# Fitting a nanobody to TusB

The target is TusB, a bacterial sulfurtransferase complex subunit: MLVLIKSSPDTDEGRRGLKMARDLSADIVFLQDGVYFALSEMIDGFCGTAYATEEDLALRGLRDRVNGVKVVGWEELVDMMADEEKVIGAI

The starting binder is a 117-residue nanobody: DVQLVESGGGVVQPGGSLRLSCVASGYTSSWLLQGWYRQAPGKEREKVAHIYSSGGTKYADSAKGRFTISRDESKNTVYLQMNSLRPEDTAAYYCRAISDDSYEDYWGQGTLVTVSS

This is the structural model for those sequences.
């Protein structure tokens, strides 16, 4: 199960999306402004795998400042979405 | 609304060829992913081929060297050229597309391919 988060940590949508991923024990992908989650301790202790897109990180100058996420390219993300039984989002 | 419609399925002898087509209606932007999947009776659906917005392609091992995915963006159509067909290629073939603006995942209704002597 994969949850896609496009909303930033300072939004209700982004925070609810992270809570949903925890409650469902899902893997999570941060894209667009959601990649700002990779700079916060909000994902500490997350049981699933967390990902952030390389393209969105680079666009925002965050490439060297991420912690606790696997960086994935756009084609790899789309393959992950295609391989998952259930995808939720983007939130 | 977006609809994917497959065509080109049929009955063919082993060693034969078919060209499947998938036309998308109701969507004029580019796709992140377009692809072909298949499901044989009593089996799980499996990937056959993907084509990405970049033009890059990936194939299942069972399809490599025999099948070619391509697209015509002007017709909003994706193709699967299937050569050297075998009885184990018998399946319903489904078109899939993921939109680049909303990440929506669309499926066609399928077209049947039967390879028998």
């Amino acid at each position: 199960m994969l949850v896609l988060i496009k909303s930033s940590p300072d939004t209700d949508e982004g925070r609810r999306g992270l809570k949903m991923a925890r409650d469902l024990s899902a893997d999570i992908v941060f894209l667009q402004d959601g990649v700002y989650f990779a700079l916060s301790e909000m994902i500490d202790g997350f049981c699933g795998t967390a990902y952030a897109t390389e393209e969105d990180l680079a666009l925002r100058g965050l490439r060297d400042r991420v912690n606790g996420v696997k960086v994935v390219g756009w084609e790899e993300l789309v393959d992950m979405m295609a391989d998952e039984e259930k995808v939720i989002g983007a939130i | 609304d977006v609809q994917l419609v497959e065509s080109g399925g049929g009955v063919v002898q082993p060693g034969g060829s078919l060209r499947l087509s998938c036309v998308a209606s109701g969507y004029t932007s580019s796709w992140l992913l377009q692809g072909w999947y298949r499901q044989a009776p009593g089996k799980e659906r499996e990937k056959v081929a993907h084509i990405y917005s970049s033009g890059g392609t990936k194939y299942a091992d069972s399809a490599k060297g025999r099948f070619t995915i391509s697209r015509d963006e002007s017709k909003n159509t994706v193709y699967l050229q299937m050569n050297s067909l075998r009885p184990e290629d018998t399946a319903a073939y489904y078109c899939r597309a993921i939109s680049d603006d909303s990440y929506e995942d669309y499926w066609g209704q399928g077209t049947l391919v039967t390879v028998s002597s």

The site on TusB includes a helix bearing nonpolar Trp74, Val78, Met81 and Ala82 beside acidic Glu75, Asp79 and Asp83. Nearby strands contribute Leu4, Leu31 and Val87, and loops add Glu84, Glu85 and Ala90. Numbering is sequential along each chain and follows no antibody scheme.

Every structure and binding outcome here is computed rather than measured. Each candidate is made from, and compared with, the best design so far, called the parent. Mutations are always in the binder.

## 1. Arg96His

Problem: Arg96 in CDR3 rests against target Ala82 and hydrogen-bonds to its backbone. Is the Arg96His variant predicted to bind worse?

Solution: Yes, worse, so the parent stays. The candidate has no reliable docked position. Histidine may be too short to replace arginine's reach to the backbone.

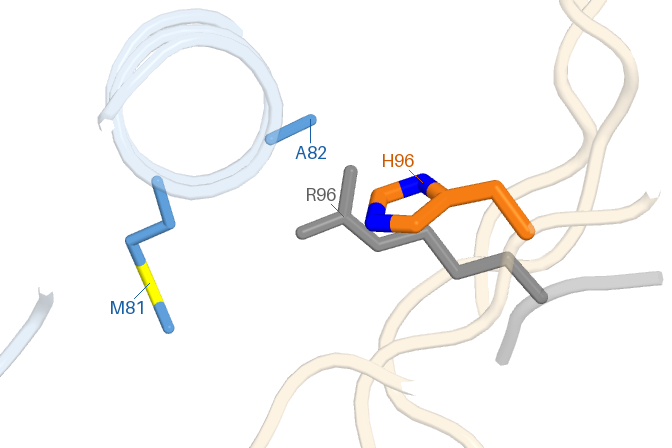
Arg96His near target Met81 and Ala82, with the old side chain gray, the new one orange and target residues blue. Only one of the repeated predictions is pictured each time, with dashes for its possible hydrogen bonds; only those that persist from model to model count as bonds in the text.

## 2. Ser54Gly, Ile98Val, Tyr103Trp

Problem: Ser54 hydrogen-bonds to target Glu75, Ile98 touches target Met81, and Tyr103 meets target Leu31, Gln32 and Ala90. Is the binder improved by these mutations?

Solution: It appears not; predicted binding is about the same, and the parent stays. Val98 keeps its contact, Gly54 loses the bond, and Trp103 moves onto target Leu4, Leu77, Val78 and Met81. New packing may offset lost hydrogen bonds.

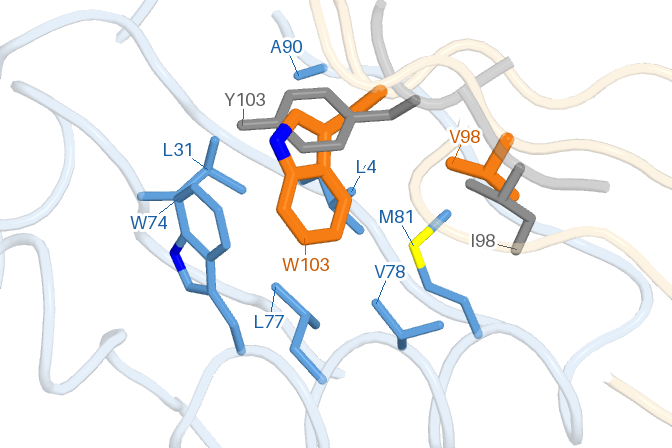
Tyr103Trp and Ile98Val with target Leu4, Leu31, Val78 and Met81.

## 3. Tyr52His, Arg96Phe, Ile98Gly, Tyr103Trp

Problem: Tyr52 lies against target Glu75 and Asp79, while the CDR3 trio touches target Ala82, Met81 and Leu31, among others. Should this candidate bind more tightly or more loosely?

Solution: More loosely, by prediction, and it is dropped. No dependable pose emerges, so contacts cannot assign blame, though losing Arg96 has already proved costly alone.

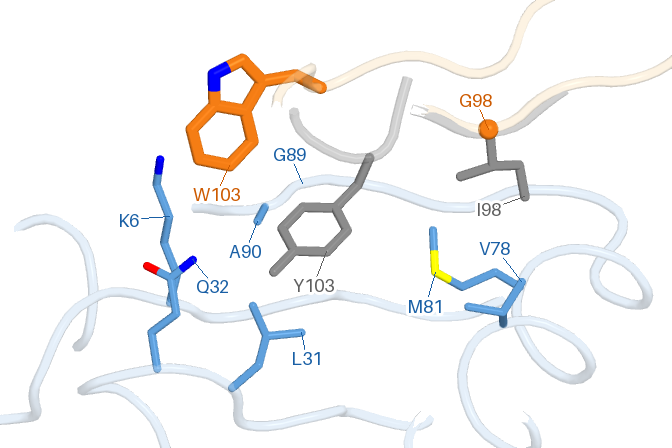
Tyr103Trp and Ile98Gly laid onto the parent's pose, near target Leu31, Met81 and Ala90.

## 4. Tyr52His

Problem: Tyr52 in CDR2 leans on target Glu75 and hydrogen-bonds to target Asp79. For Tyr52His alone, which way does predicted binding move?

Solution: Sharply upward, and this becomes the parent. His52 sits against target Glu75 and Val78, giving up the bond. Binder Leu32 and Leu33 both gain contact with target Met81, suggesting that a smaller residue at 52 lets CDR1 settle against the helix. The previous candidate's other mutations apparently masked this benefit.

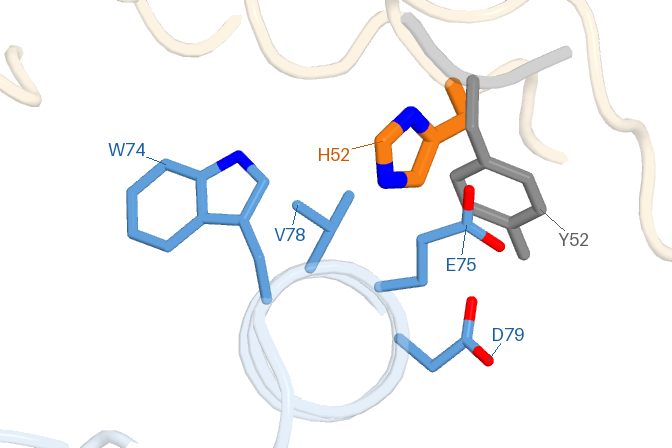
Tyr52His beside target Trp74, Glu75, Val78 and Asp79.

## 5. His52Ser, Ser53Gly, Tyr103Phe, Glu104Ala

Problem: His52 touches target Glu75 and Val78, and Ser53 has no steady partner. Tyr103 lies among target Leu4, Leu31, Trp74, Gly89 and Ala90, while Glu104 grazes target Gly89. How does modelled binding shift, if at all?

Solution: It shifts upward, and all four mutations carry forward. Ser52 and Ser54 now hydrogen-bond to target Glu75, and Phe103 keeps most of tyrosine's packing. A small donor beside an acid and a plain ring in a nonpolar patch are both plausible gains, but neither is isolated.

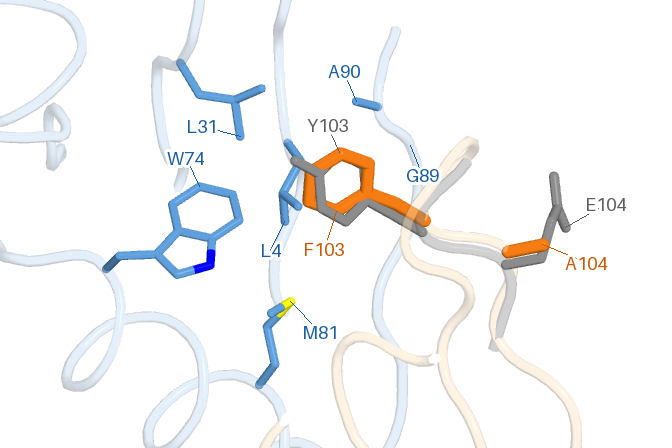
Tyr103Phe and Glu104Ala with target Leu4, Leu31, Trp74 and Gly89.

## 6. Asp105Asn

Problem: Asp105 in CDR3 hydrogen-bonds to the backbone of target Val87. True or false: Asp105Asn strengthens predicted binding.

Solution: False; it weakens, and Asp105 stays. Asn105 only brushes target Glu85, and binder Ile98 loses its contact with target Val87. A carboxylate probably accepts the backbone hydrogen bond better than a similarly sized amide.

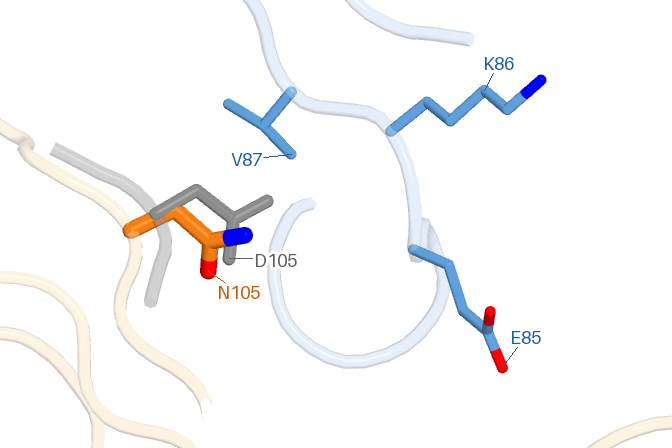
Asp105Asn beside target Glu85, Lys86 and Val87.

## 7. Ser29Gly, Leu32Ala, Asp100Glu

Problem: Leu32 in CDR1 presses on target Trp74, Val78 and Met81, while Ser29 and Asp100 have no lasting target contacts. Is this variant expected to bind worse?

Solution: No, better, and it becomes the parent. Ala32 only skims those residues, Glu100 grazes target Trp74, and Gly29 has no steady contact. Binder Ser102 gains a backbone-to-backbone hydrogen bond with target Ala90, while Phe103 trades target Leu31 and Ala90 for Met81. Less bulk in CDR1 may let CDR3 reseat, though the credit belongs to the set.

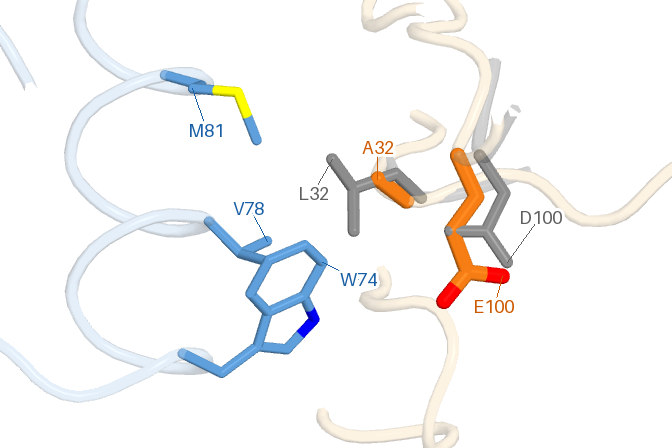
Leu32Ala and Asp100Glu near target Trp74, Val78 and Met81.

## 8. Ser54Asn, Arg96Lys, Phe103Ile

Problem: Ser54 bonds to target Glu75, Arg96 now bonds to the backbone of target Met81 and Glu84, and Phe103 covers target Leu4, Trp74 and Met81. Do these mutations improve the binder?

Solution: It appears not; predicted binding worsens greatly, and the parent stays. Asn54 keeps its bond, Lys96 retains only the bond to Met81, and Ile103 shifts toward target Leu31 and Ala90. Lysine preserves charge but may be unable to bridge two backbone sites as arginine's forked tip does. Losing the ring could also matter.

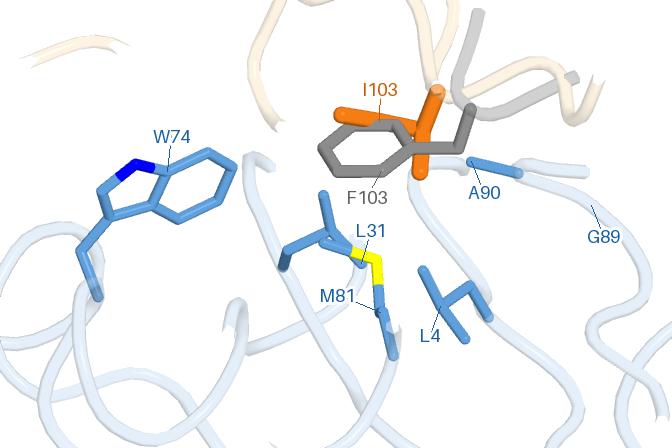
Phe103Ile among target Leu4, Leu31, Trp74, Met81 and Ala90.

## 9. Arg45Lys, Ser102Leu, Asp105Val

Problem: Framework Arg45 forms a salt bridge with target Glu85, while Ser102 and Asp105 bond to the target backbone at Ala90 and Val87. Is the modelled grip tighter or looser after these mutations?

Solution: Looser, so none is kept. All three polar links disappear, although Val105 still touches target Val87. Binder Glu44 also comes close to target Glu85, possibly adding repulsion.

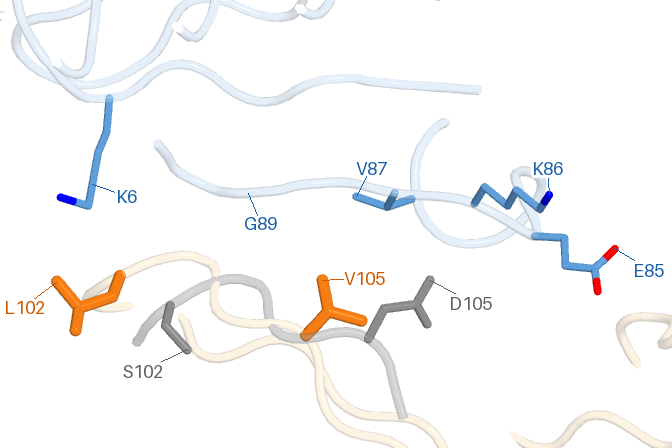
Asp105Val and Ser102Leu near target Lys6, Glu85 and Val87.

## 10. His50Val, Ser54Asn, Asp105Tyr

Problem: His50 in CDR2 bonds to target Asp79 and touches target Ala82. Ser54 and Asp105 bond to target Glu75 and Val87. In which direction does predicted binding change, if any?

Solution: Steeply downward, and the parent stays. The candidate cannot be placed with confidence. Since Asn54 kept its bond earlier, the mutations at 50 and 105 seem likelier causes.

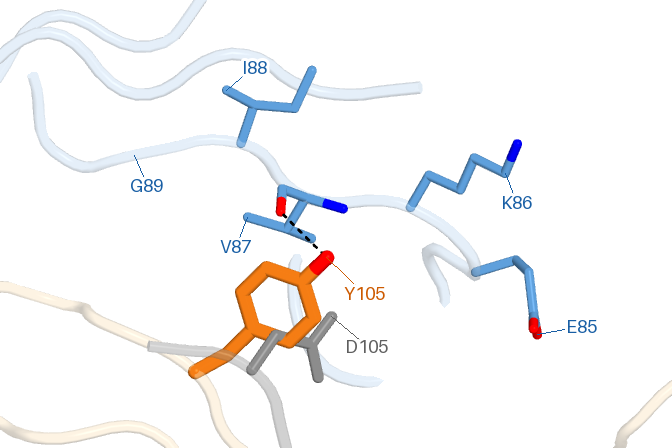
Asp105Tyr beside target Glu85, Val87 and Ile88.

## 11. Ser99Thr

Problem: Ser99 in CDR3 makes no steady contact with the target. Does Ser99Thr shift computed binding?

Solution: Not appreciably, and Ser99 stays. Thr99 also lacks a partner, though binder Phe103 regains target Leu31. The extra methyl group probably sits too far from the target to matter.

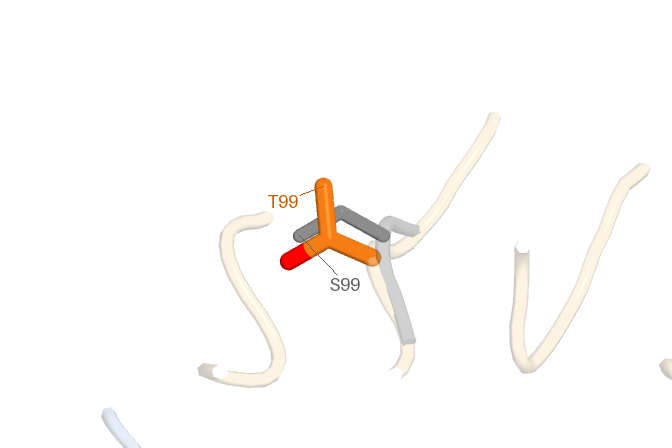
Ser99Thr, with no target residue close enough to draw.

## 12. Lys47Asn, His50Val, Arg96Glu, Phe103His

Problem: Framework Lys47 forms a salt bridge with target Asp83. His50 bonds to target Asp79, Arg96 holds the target backbone, and Phe103 covers the nonpolar patch. True or false: these mutations strengthen predicted binding.

Solution: False; it becomes far weaker, and they are discarded. There is no trustworthy pose to inspect, but removing two positive charges and adding a negative one probably suits this acidic surface poorly.

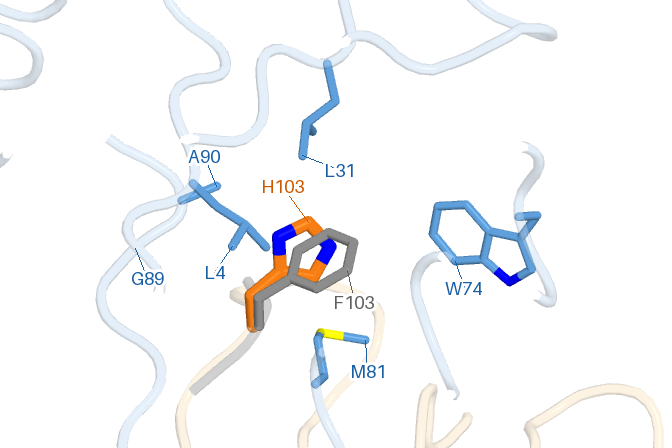
Phe103His laid onto the parent's pose, among target Leu4, Trp74 and Met81.

## 13. Arg45Tyr, Lys47Arg, His50Tyr, Ser54Phe

Problem: The original residues pair with target Glu85, Asp83, Asp79 and Glu75, respectively. Is this variant predicted to bind worse?

Solution: Yes, worse, and the parent stays. Arg47 and Tyr50 preserve their polar links, but Tyr45 merely rests against target Glu85, and Phe54 leaves target Glu75 for Trp74. Added aromatic packing seems not to repay a lost salt bridge and hydrogen bond.

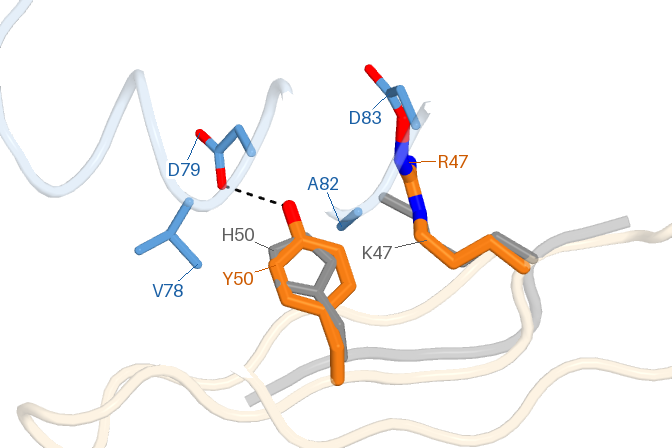
His50Tyr and Lys47Arg with target Val78, Asp79, Ala82 and Asp83.

## 14. His50Phe, Arg96Ala, Ile98Tyr, Phe103Met

Problem: His50 bonds to target Asp79 and Arg96 to the target backbone, while Ile98 and Phe103 both touch target Met81. Is the binder improved by replacing all four?

Solution: It appears not; predicted binding falls a long way, and the parent stays. Without a convincing pose the cause is uncertain, although neither Phe50 nor Ala96 can make a side-chain hydrogen bond.

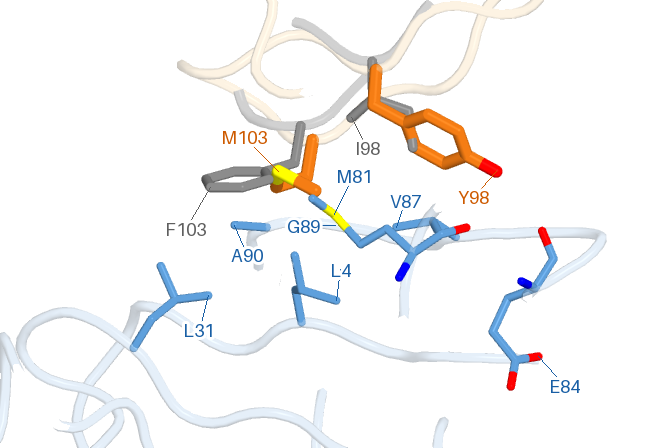
Phe103Met and Ile98Tyr laid onto the parent's pose, near target Leu4, Met81 and Val87.

## 15. Asp105His

Problem: Asp105 both touches target Val87 and bonds to its backbone. Should the Asp105His variant bind more tightly or more loosely?

Solution: Far more loosely in the prediction, so Asp105 stays. His105 keeps the touch but loses the bond, and binder Ile98 again parts from target Val87. As with asparagine, the missing carboxylate is the likely cause.

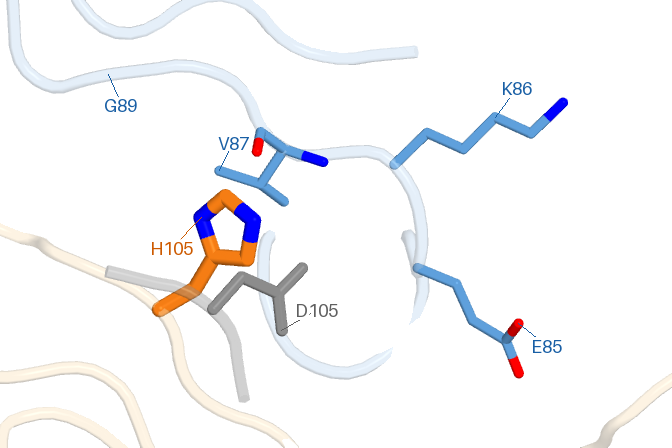
Asp105His beside target Glu85, Lys86, Val87 and Gly89.

## 16. Arg45Leu, Ser54Val, Asp105Lys

Problem: Arg45, Ser54 and Asp105 make polar links to target Glu85, Glu75 and Val87, respectively. Which way does expected binding move?

Solution: Strongly downward, and the parent stays. No reliable arrangement is found. Leucine and valine cannot replace the polar links, and lysine cannot accept aspartate's hydrogen bond, so several losses probably combine.

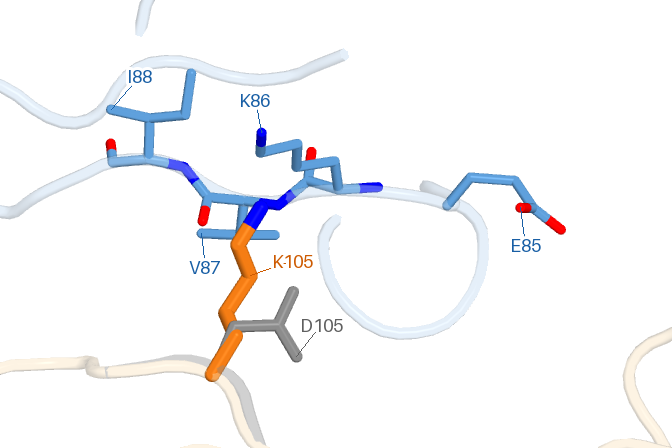
Asp105Lys laid onto the parent's pose, beside target Glu85, Lys86 and Val87.

## What TusB wants from a binder

The best design is candidate 7, predicted to bind far better than the start: DVQLVESGGGVVQPGGSLRLSCVASGYTGSWALQGWYRQAPGKEREKVAHISGSGGTKYADSAKGRFTISRDESKNTVYLQMNSLRPEDTAAYYCRAISEDSFADYWGQGTLVTVSS

It carries Ser29Gly, Leu32Ala, Tyr52Ser, Ser53Gly, Asp100Glu, Tyr103Phe and Glu104Ala.

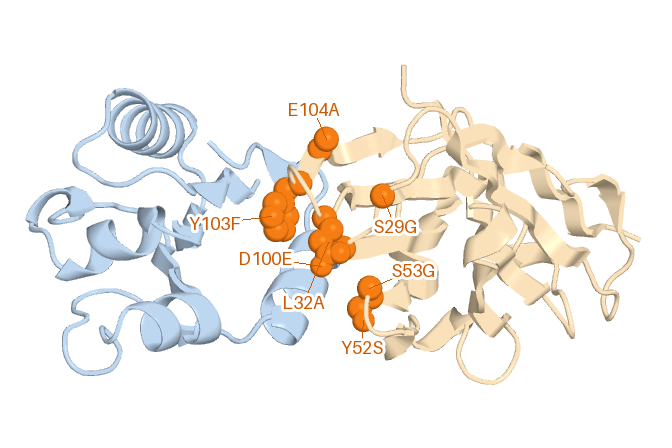
The final complex, with the target pale blue, the binder pale orange and side chains that differ from the start as orange spheres.

The predictions favor a nonpolar center, with binder Leu33, Ile98 and Phe103 gathered around target Met81, and a residue smaller than tyrosine at binder position 52.

Around that center, they favor hydrogen-bond donors and positive charges facing the target's acids: binder Ser52 and Ser54 for Glu75, His50 and Lys58 for Asp79, Lys47 for Asp83, and Arg45 for Glu85.

They also favor holding the target's backbone through binder Tyr37, Arg96, Ser102 and Asp105. The evidence is strongest for arginine at 96 and aspartate at 105: every candidate replacing either fares worse, including single mutations. For predicted binding, avoid even conservative swaps at those two positions, and avoid trading the polar partners of the target's acids for hydrophobic bulk.